The target is a CENP-V/GFA domain-containing protein from Apiospora.

Target sequence: MSNTPLPHRAASCLCGAIRINVTGAPLSTYLCHCRACQKACGVVFSSNAAYQADHVQITFPKGDDPSSVLRTFEDDKSSDSGTVILRTFCAVCGSRLTTQRLGSPDRLVLAVGLFAGDEGRQADMKPTSEYFCVNRAAWLGEVEGGITRLDKMV

Starting minibinder: NPRTEEELRGDPAYRRRKRREKRQQLAYIRYMARPTFKLLRRLLRKAKGRRSRRRVLRYARKSARSVRRARRRALAMN

Computed backbone of the complex, before any changes:
């Protein structure tokens, strides 16, 4: 039984204009192999950490106004349910920052790659599930310990 | 030996940084709220039938509560 306080973690976009501080462990961690993630981020798969939204603090160390360094794409085509996904990224360097499903405003999904160094490699950042595995690259090995594979995300 | 929170709160530079971070978080909350509610209003105009309309209104209520909670948390910083 663990009584250890949960850590604070910091992340940033590539150019440093945007800093993200999170409190505690993510609500869930997962890999996504969907075509939208592949195209939106230019990746074979995305690595994600979902947080309770009010545990995420976003600041601008260089003093920029948010509208000058943030851009949001309203993705209304990727969800079978018709739910819009708000994809926010750094307008200066292109780093994917957050995604959020309309209708679920209390959850904010961060790209695990934003957490530099050891913070993204902590045990509670290991994915516990992966989605859309029909698109999984054939050369990609299994996640150590085996994780839950699912066909789609609700 | 890192300074405690009590020691940091006595530092004018630390206090200035925390006030700046509070203002920035509030600005971020406003940045996200505007496109979110603009989108919700658009979806409400396009909704066909009662079931769709109720869903959009439910999303709007959830988003409003989320924004209020985020603002309260940001205002309580330092």
């Amino acid at each position: 039984m663990s009584n250890t306080p949960l850590p604070h973690r910091a992340a940033s976009c590539l150019c440093g204009a945007i800093r993200i501080n999170v409190t505690g462990a993510p609500l869930s961690t997962y890999l996504c192999h969907c075509r939208a993630c592949q195209k939106a981020c230019g990746v074979v798969f995305s690595s994600n950490a979902a947080y309770q939204a009010d545990h995420v603090q976003i600041t601008f160390p260089k003093g920029d106004d948010p509208s000058s360094v943030l851009r949001t794409f309203e993705d209304d085509k990727s969800s079978d349910s018709g739910t819009v996904i708000l994809r926010t990224f750094c307008a200066v360097c292109g780093s994917r920052l957050t995604t959020q499903r309309l209708g679920s405003p209390d959850r904010l999904v961060l790209a695990v790659g934003l957490f530099a160094g050891d913070e993204g490699r902590q045990a509670d950042m290991k994915p516990t599930s992966e989605y859309f595995c029909v698109n999984r690259a054939a050369w990609l090995g299994e996640v150590e310990g085996g994780i839950t594979r699912l066909d789609k995300m609700v | 030996n890192p300074r405690t929170e009590e020691e940091l709160r006595g530092d004018p530079a630390y206090r200035r940084r925390k006030r700046r971070e509070k203002r920035q978080q509030l600005a971020y909350i406003r940045y996200m709220a505007r496109p979110t509610f603009k989108l919700l209003r658009r979806l409400l105009r396009k909704a066909k039938g009662r079931r769709s309309r109720r869903r959009v209104l439910r999303y709007a209520r959830k988003s409003a509560r989320s924004v209020r909670r985020a603002r309260r948390r940001a205002l309580a910083m330092n």

Nothing here was measured: the structures and the effects on binding all came from computational prediction.

A quick pass on Tyr28→Trp predicted no real change in binding. The binder's Tyr28, on helix 2, lay against the target's Ile58, Phe60 and Leu70, and tryptophan met the same three residues. This hydrophobic patch apparently accepted either ring without rewarding the larger one, so the starting design remained the parent.

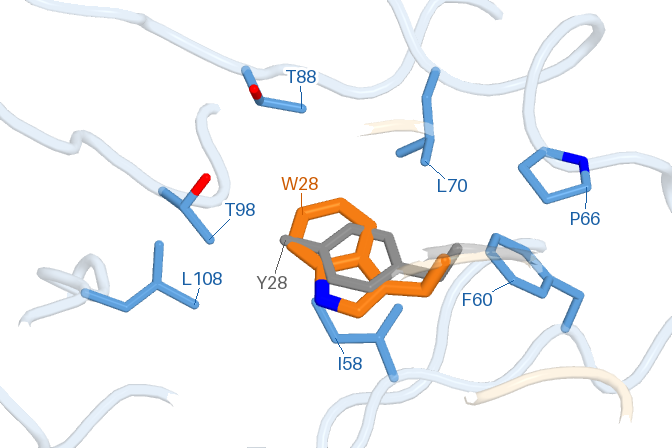
Tyr28→Trp beside target Ile58, Phe60 and Leu70, with the old side chain gray, the new one orange and the target's residues blue. Only one of the repeated predictions is pictured each time, with dashes for its possible hydrogen bonds; a bond that most other predictions lack is treated as absent in the text.

For Gln24→Leu, the model expected binding to hold. Gln24, also on helix 2, had touched target Thr59 and Phe60 and hydrogen-bonded to the Phe60 backbone. Leucine gave up that bond and Thr59 but reached Gly63. Nearby, binder Tyr28 gained a contact while Glu21 and Gln25 lost some. The changes may have balanced out, and the parent stayed.

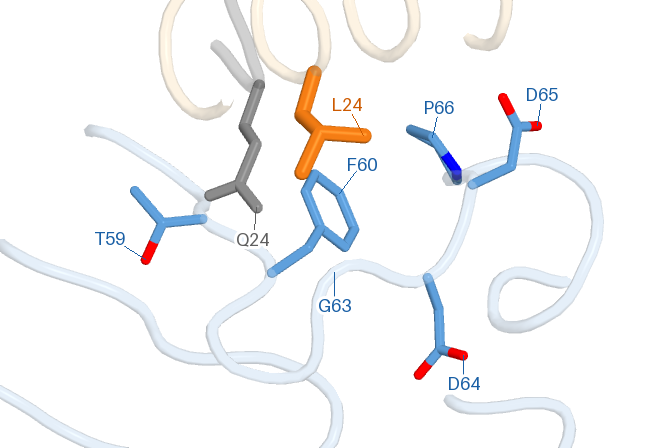
Gln24→Leu near target Thr59, Phe60 and Gly63.

Set against the parent, Gln24→Leu + Tyr31→Asp + Arg42→Asn was indistinguishable in predicted binding and was not kept. Leu24 behaved as before. Further along helix 2, Tyr31 had covered target Pro66, Ser67 and Leu70 and hydrogen-bonded to Thr72. Aspartate held only Ser67, bonding to its backbone, and sat near the like-charged target Asp65. Asn42 lost the salt bridge to target Glu74. The contacts did not explain why these losses cost so little.

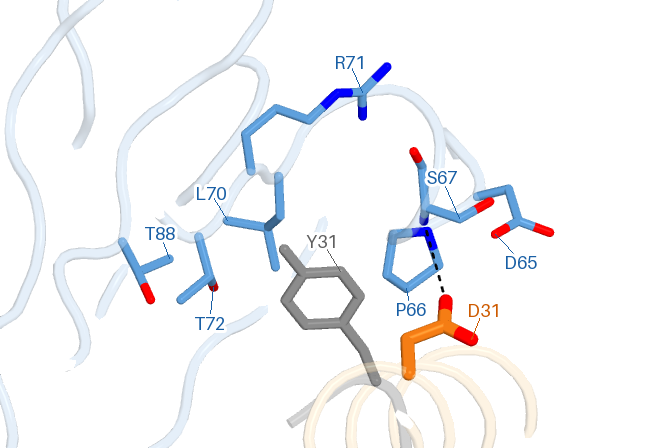
Tyr31→Asp among target Asp65, Pro66, Ser67, Leu70 and Thr72.

With Ser63→His in place, the parent was expected to be outperformed. Ser63, on helix 3, had only grazed target Pro105. Histidine reached both Leu102 and Pro105 and hydrogen-bonded to the Gly103 backbone. Filling the space beside this target loop probably outweighed the hydrogen bonds lost by binder Gln25 and Ser66. This variant became the parent.

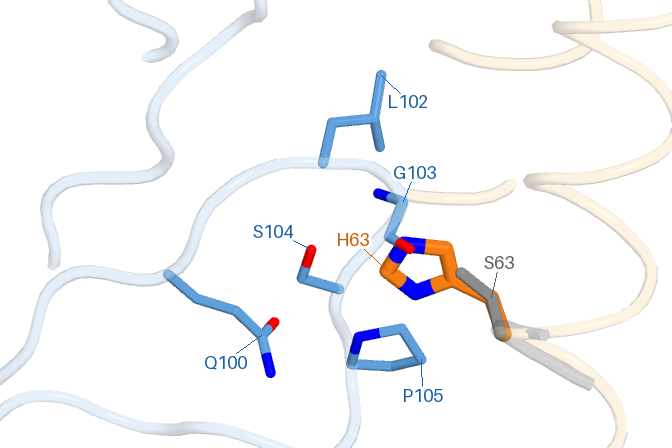
Ser63→His beside target Leu102, Gly103 and Pro105.

The predicted verdict on Gln25→His + Pro35→Arg + Ala70→Leu was a gain. On helix 2, His25 kept glutamine's contacts with target Gln57 and the Ile58 backbone and restored a hydrogen bond to the Val56 backbone. Pro35 had hardly reached target Glu74, whereas arginine formed a salt bridge with it and leaned on Thr72. Removing a proline may also have steadied the helix. On helix 3, Leu70 met target Ala53 and Asp54, where alanine had made no lasting contact. No mutation could be credited alone, and all three were carried forward.

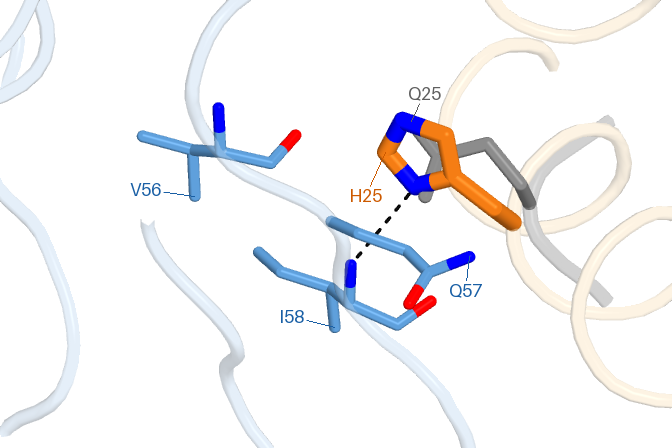
Gln25→His alongside target Val56, Gln57 and Ile58.

At first look, Tyr59→Asp seemed neutral for modelled binding. The helix 3 tyrosine had rested on target Leu102 and Gly103, and aspartate kept only Gly103. The ring's contact with Leu102 was perhaps dispensable because binder Leu39, Leu40 and His63 also covered that residue. The parent was unchanged.

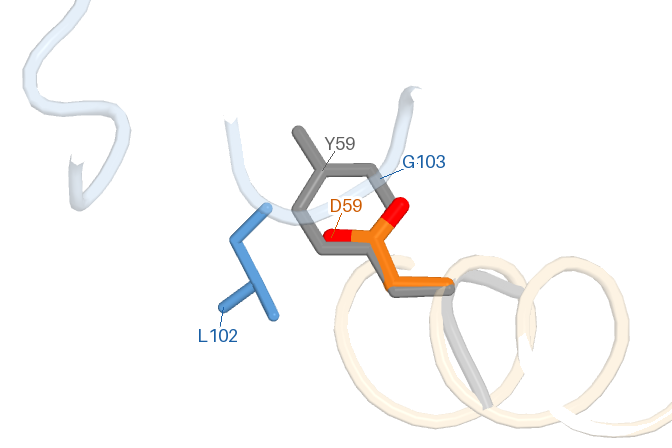
Tyr59→Asp next to target Leu102 and Gly103.

For His25→Phe + Tyr31→Ile + Arg73→Ser, binding was expected to stay level. Phe25 lay on target Gln57 and Ile58 but could not make histidine's backbone hydrogen bonds, and Ile31 touched only Ser67. Ser73, on helix 3, replaced arginine's packing on target Asp54 with a bond to its backbone. Binder Arg35 found new hydrogen bonds to the backbones of target Ser67 and Leu70, possibly compensating for the missing tyrosine. The variant was set aside.

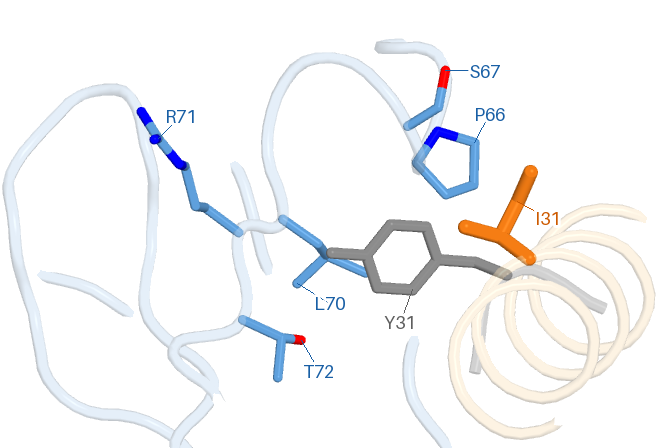
Tyr31→Ile near target Pro66, Ser67, Leu70 and Thr72.

Compared with the parent, Gln24→Val + Leu40→Phe + Ser66→Gln was far inferior in predicted binding and was dropped. Val24 kept target Thr59 but lost Phe60 and its backbone bond. Phe40, on helix 2, met target Leu102 just as leucine had. Gln66, on helix 3, touched target Pro105 and Asp106 without serine's hydrogen bonds to them. Both helices thus lost polar contacts, though this variant could not apportion the blame.

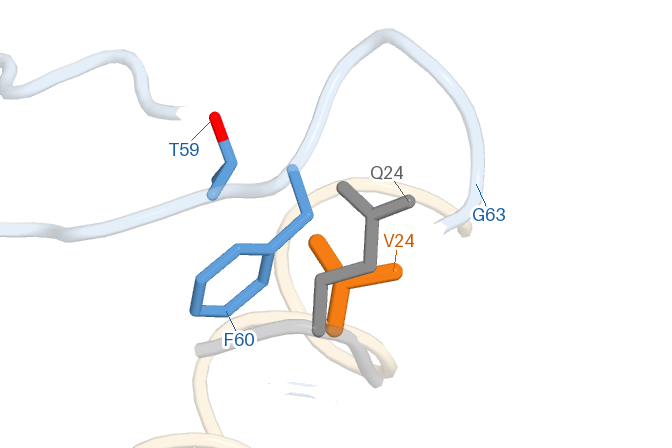
Gln24→Val facing target Thr59, Phe60 and Gly63.

Making Tyr59→Phe was predicted only to match the parent, which stayed. Phenylalanine preserved the contacts with target Leu102 and Gly103, suggesting that the tyrosine hydroxyl added little.

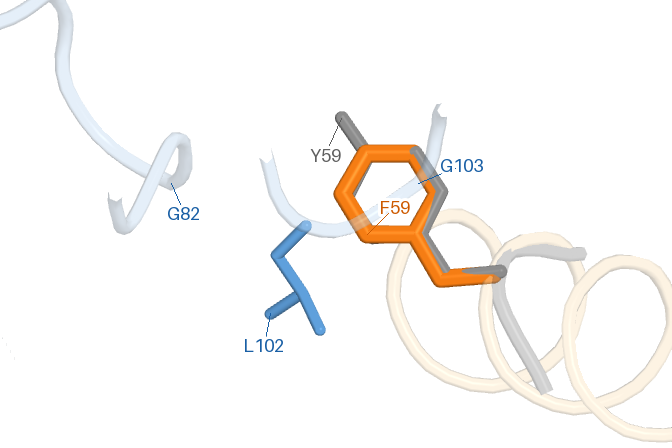
Tyr59→Phe beside target Leu102 and Gly103.

The computed verdict on Glu21→His was neutral. Both side chains rested on target Thr59 from helix 2, and binder His25 gained a contact with target Ile58. The negative charge at position 21 seemed unnecessary, but the parent kept its glutamate.

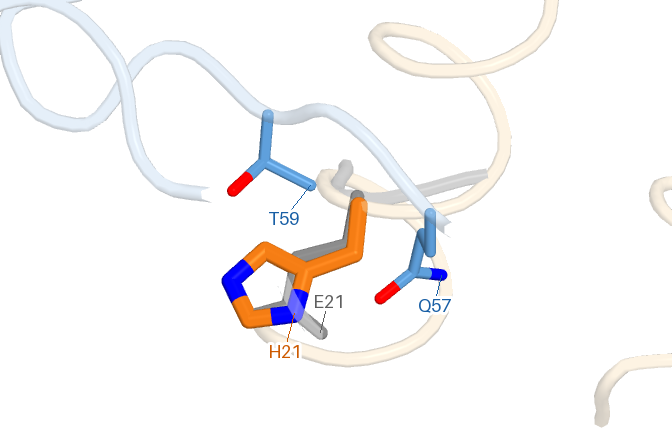
Glu21→His near target Gln57 and Thr59.

A quick check of Ser66→Trp suggested unchanged binding in the model. Tryptophan spread across target Ala53, Asp54, Pro105 and Asp106 but gave up serine's hydrogen bonds. There was evidently room for bulk, with no net benefit, so serine stayed.

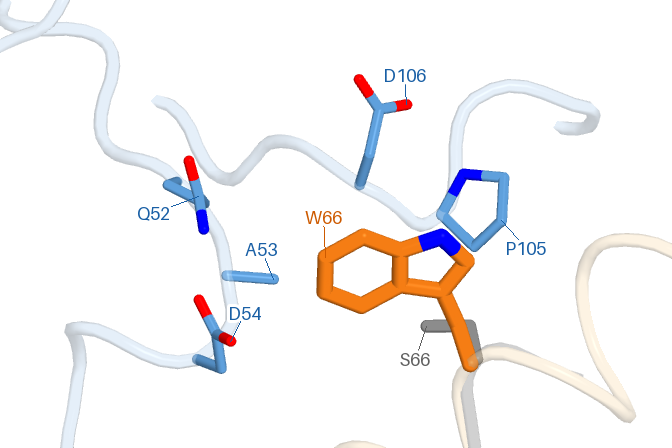
Ser66→Trp among target Ala53, Asp54, Pro105 and Asp106.

For Glu21→Tyr + Gln24→Val + Tyr31→Gln, the model expected binding to fall sharply. Tyr21 still touched target Thr59, while Val24 again lost Phe60. Gln31 kept target Pro66 and Ser67 and bonded to the Ser67 backbone, but let go of Leu70 and Thr72. Weakening two sites along helix 2 may have compounded the damage, and valine at 24 had now appeared in two large losses. The variant was discarded.

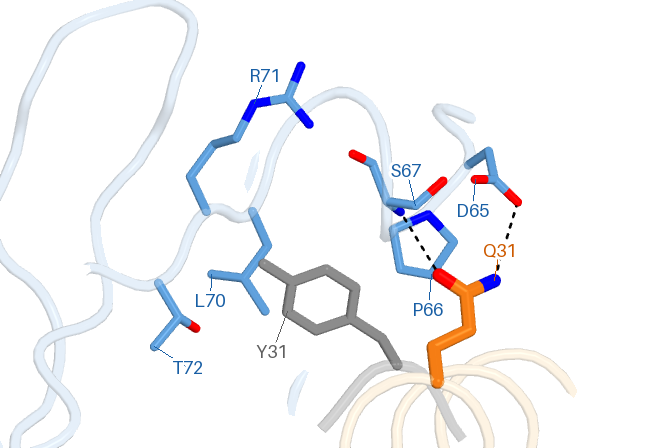
Tyr31→Gln near target Pro66, Ser67, Leu70 and Thr72.

Met32→Asn could not be told apart from the parent in predicted binding and was not adopted. The helix 2 methionine had only brushed target Thr72 and Thr88, and asparagine made no persistent contact, so there was probably little to lose.

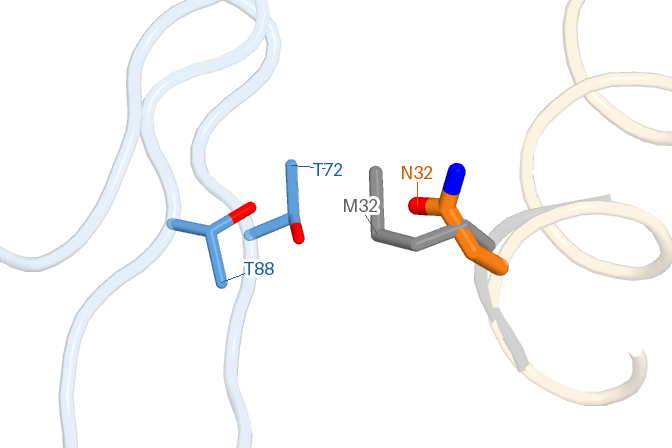
Met32→Asn near target Thr72 and Thr88.

With Gln24→Val alone, the parent was predicted to be the better binder and was retained. Valine touched target Thr59 and Phe60 but lacked the backbone hydrogen bond. Leucine had lacked it too without penalty, so the likelier problem was valine's short, beta-branched shape, which reaches less far and suits helices poorly. This loss was smaller than in the two combinations containing valine, suggesting that their other mutations contributed.

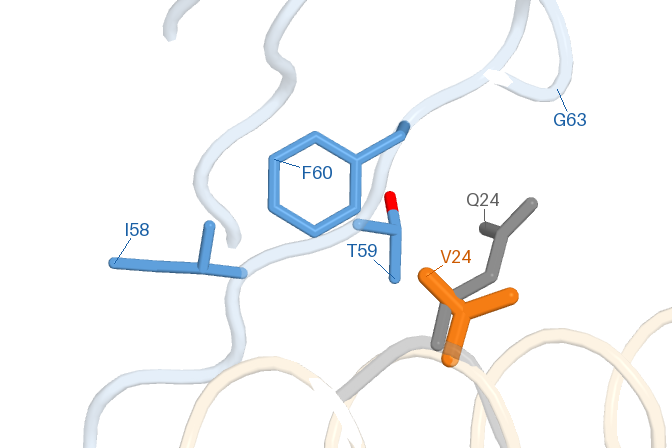
Gln24→Val beside target Ile58, Thr59 and Phe60.

The predicted verdict on Tyr28→Asp + Tyr31→Arg + Leu70→Lys was a heavy loss. Asp28 kept only Phe60 of the target's hydrophobic patch. Arg31 retained target Pro66 and bonded to the Asp64 backbone, abandoning Ser67, Leu70 and Thr72. The binder's Lys70 traded target Ala53 for a bond to the Val56 backbone. The whole binder shifted, with its Met32 moving onto the patch and its Glu21 and Gln24 losing their packing. Placing a charge against nonpolar side chains was a plausible cause, though it was not isolated. None of these mutations was kept.

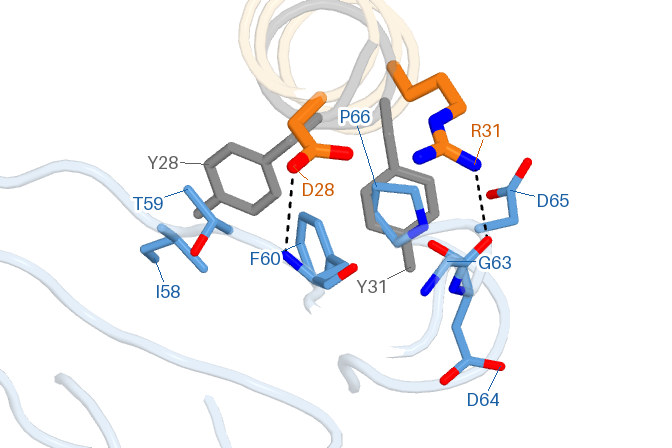
Tyr31→Arg and Tyr28→Asp near target Ile58, Phe60, Asp64 and Pro66, with the old binder laid onto the new pose.

On a quick pass, Arg42→Glu looked neutral for predicted binding, although it turned a salt bridge with target Glu74 into a like-charge pairing. Together with the earlier asparagine, this suggested that the bridge mattered little. The parent kept its arginine.

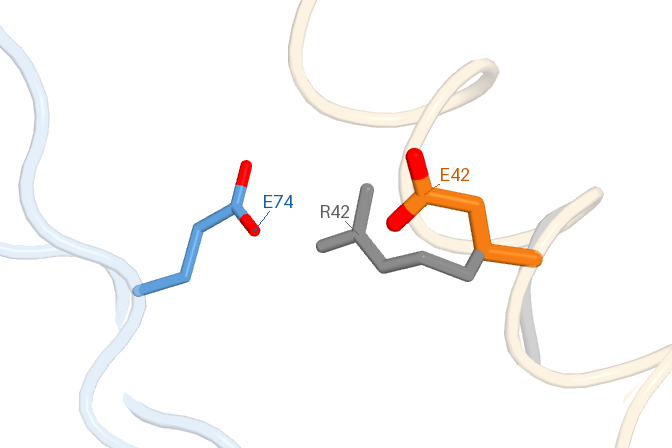
Arg42→Glu opposite target Glu74.

For Gln24→Met, binding was expected to hold, and the parent stood. Methionine kept target Thr59 and Phe60 without the hydrogen bond. Like leucine, it is longer than valine and comfortable in a helix, supporting the idea that shape mattered more than polarity here.

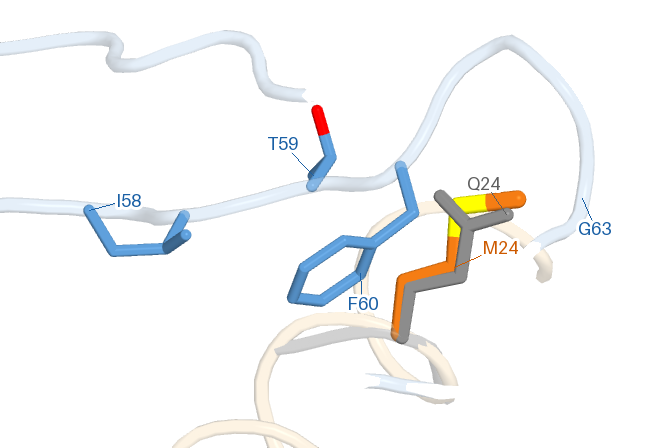
Gln24→Met beside target Thr59 and Phe60.

Set against the parent, Ser66→Ile came out level in modelled binding and was not kept. Isoleucine touched target Pro105 and Asp106 without bonding to them, while binder Lys62 and His63 rearranged their hydrogen bonds to the same loop. As with tryptophan, serine's bonds appeared replaceable.

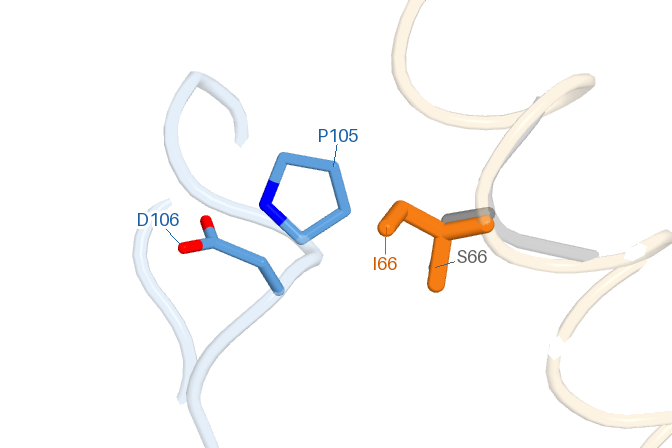
Ser66→Ile next to target Pro105 and Asp106.

With Tyr59→Val + His63→Glu + Arg73→Tyr, the parent was expected to be matched, and it stayed. Val59 kept target Leu102 but lost Gly103, and Tyr73 rested on target Asp54 as arginine had. Glu63 reproduced histidine's contacts with target Leu102 and Pro105 and its bond to the Gly103 backbone, hinting that reach and hydrogen bonding counted for more than the ring.

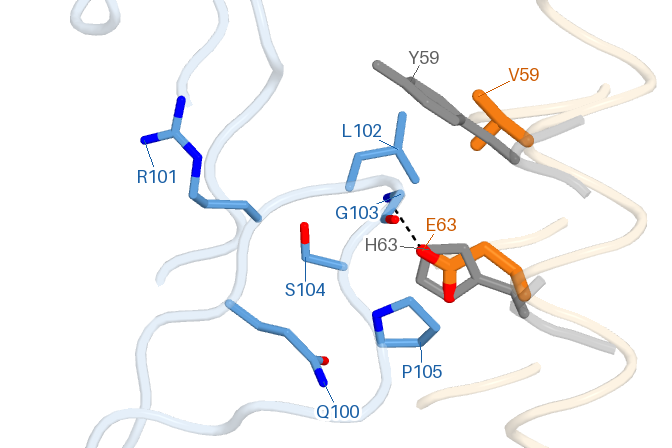
His63→Glu and Tyr59→Val beside target Leu102, Gly103 and Pro105.

The best design overall carried Gln25→His + Pro35→Arg + Ser63→His + Ala70→Leu. It was predicted to bind far better than the start, with a confidently modelled interface.

Final sequence: NPRTEEELRGDPAYRRRKRREKRQHLAYIRYMARRTFKLLRRLLRKAKGRRSRRRVLRYARKHARSVRRLRRRALAMN

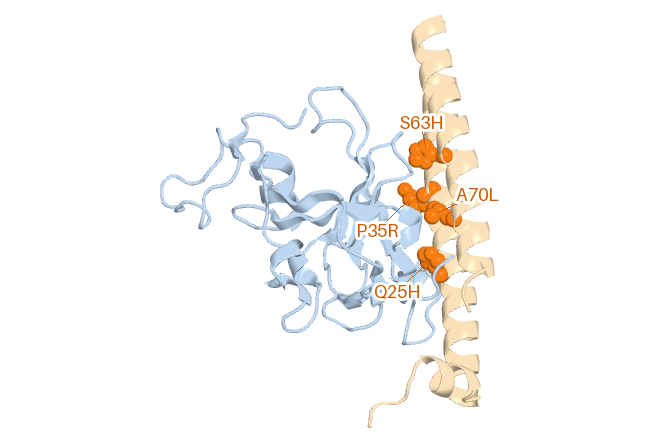
The final complex, with the target pale blue, the binder pale orange and the side chains that differ from the start as orange spheres.

For this target, the predictions favored a binder with an aromatic residue at 28 over target Ile58, Phe60 and Leu70, and glutamine, leucine or methionine at 24 beside Phe60. On helix 3, position 63 benefited from a side chain long enough to reach target Leu102 and Pro105 and bond to the Gly103 backbone, the only gain traced to a single mutation. His25 along the target's Val56–Ile58 strand, Arg35 at its Glu74 and Leu70 at its Ala53 and Asp54 were favored as a group. Binder Tyr31 made broad contacts but was replaceable in some combinations, while positions 21, 32, 42, 59, 66 and 73 tolerated quite different side chains. The predictions argued against valine at 24 and, less directly, against replacing both helix 2 tyrosines with charged residues.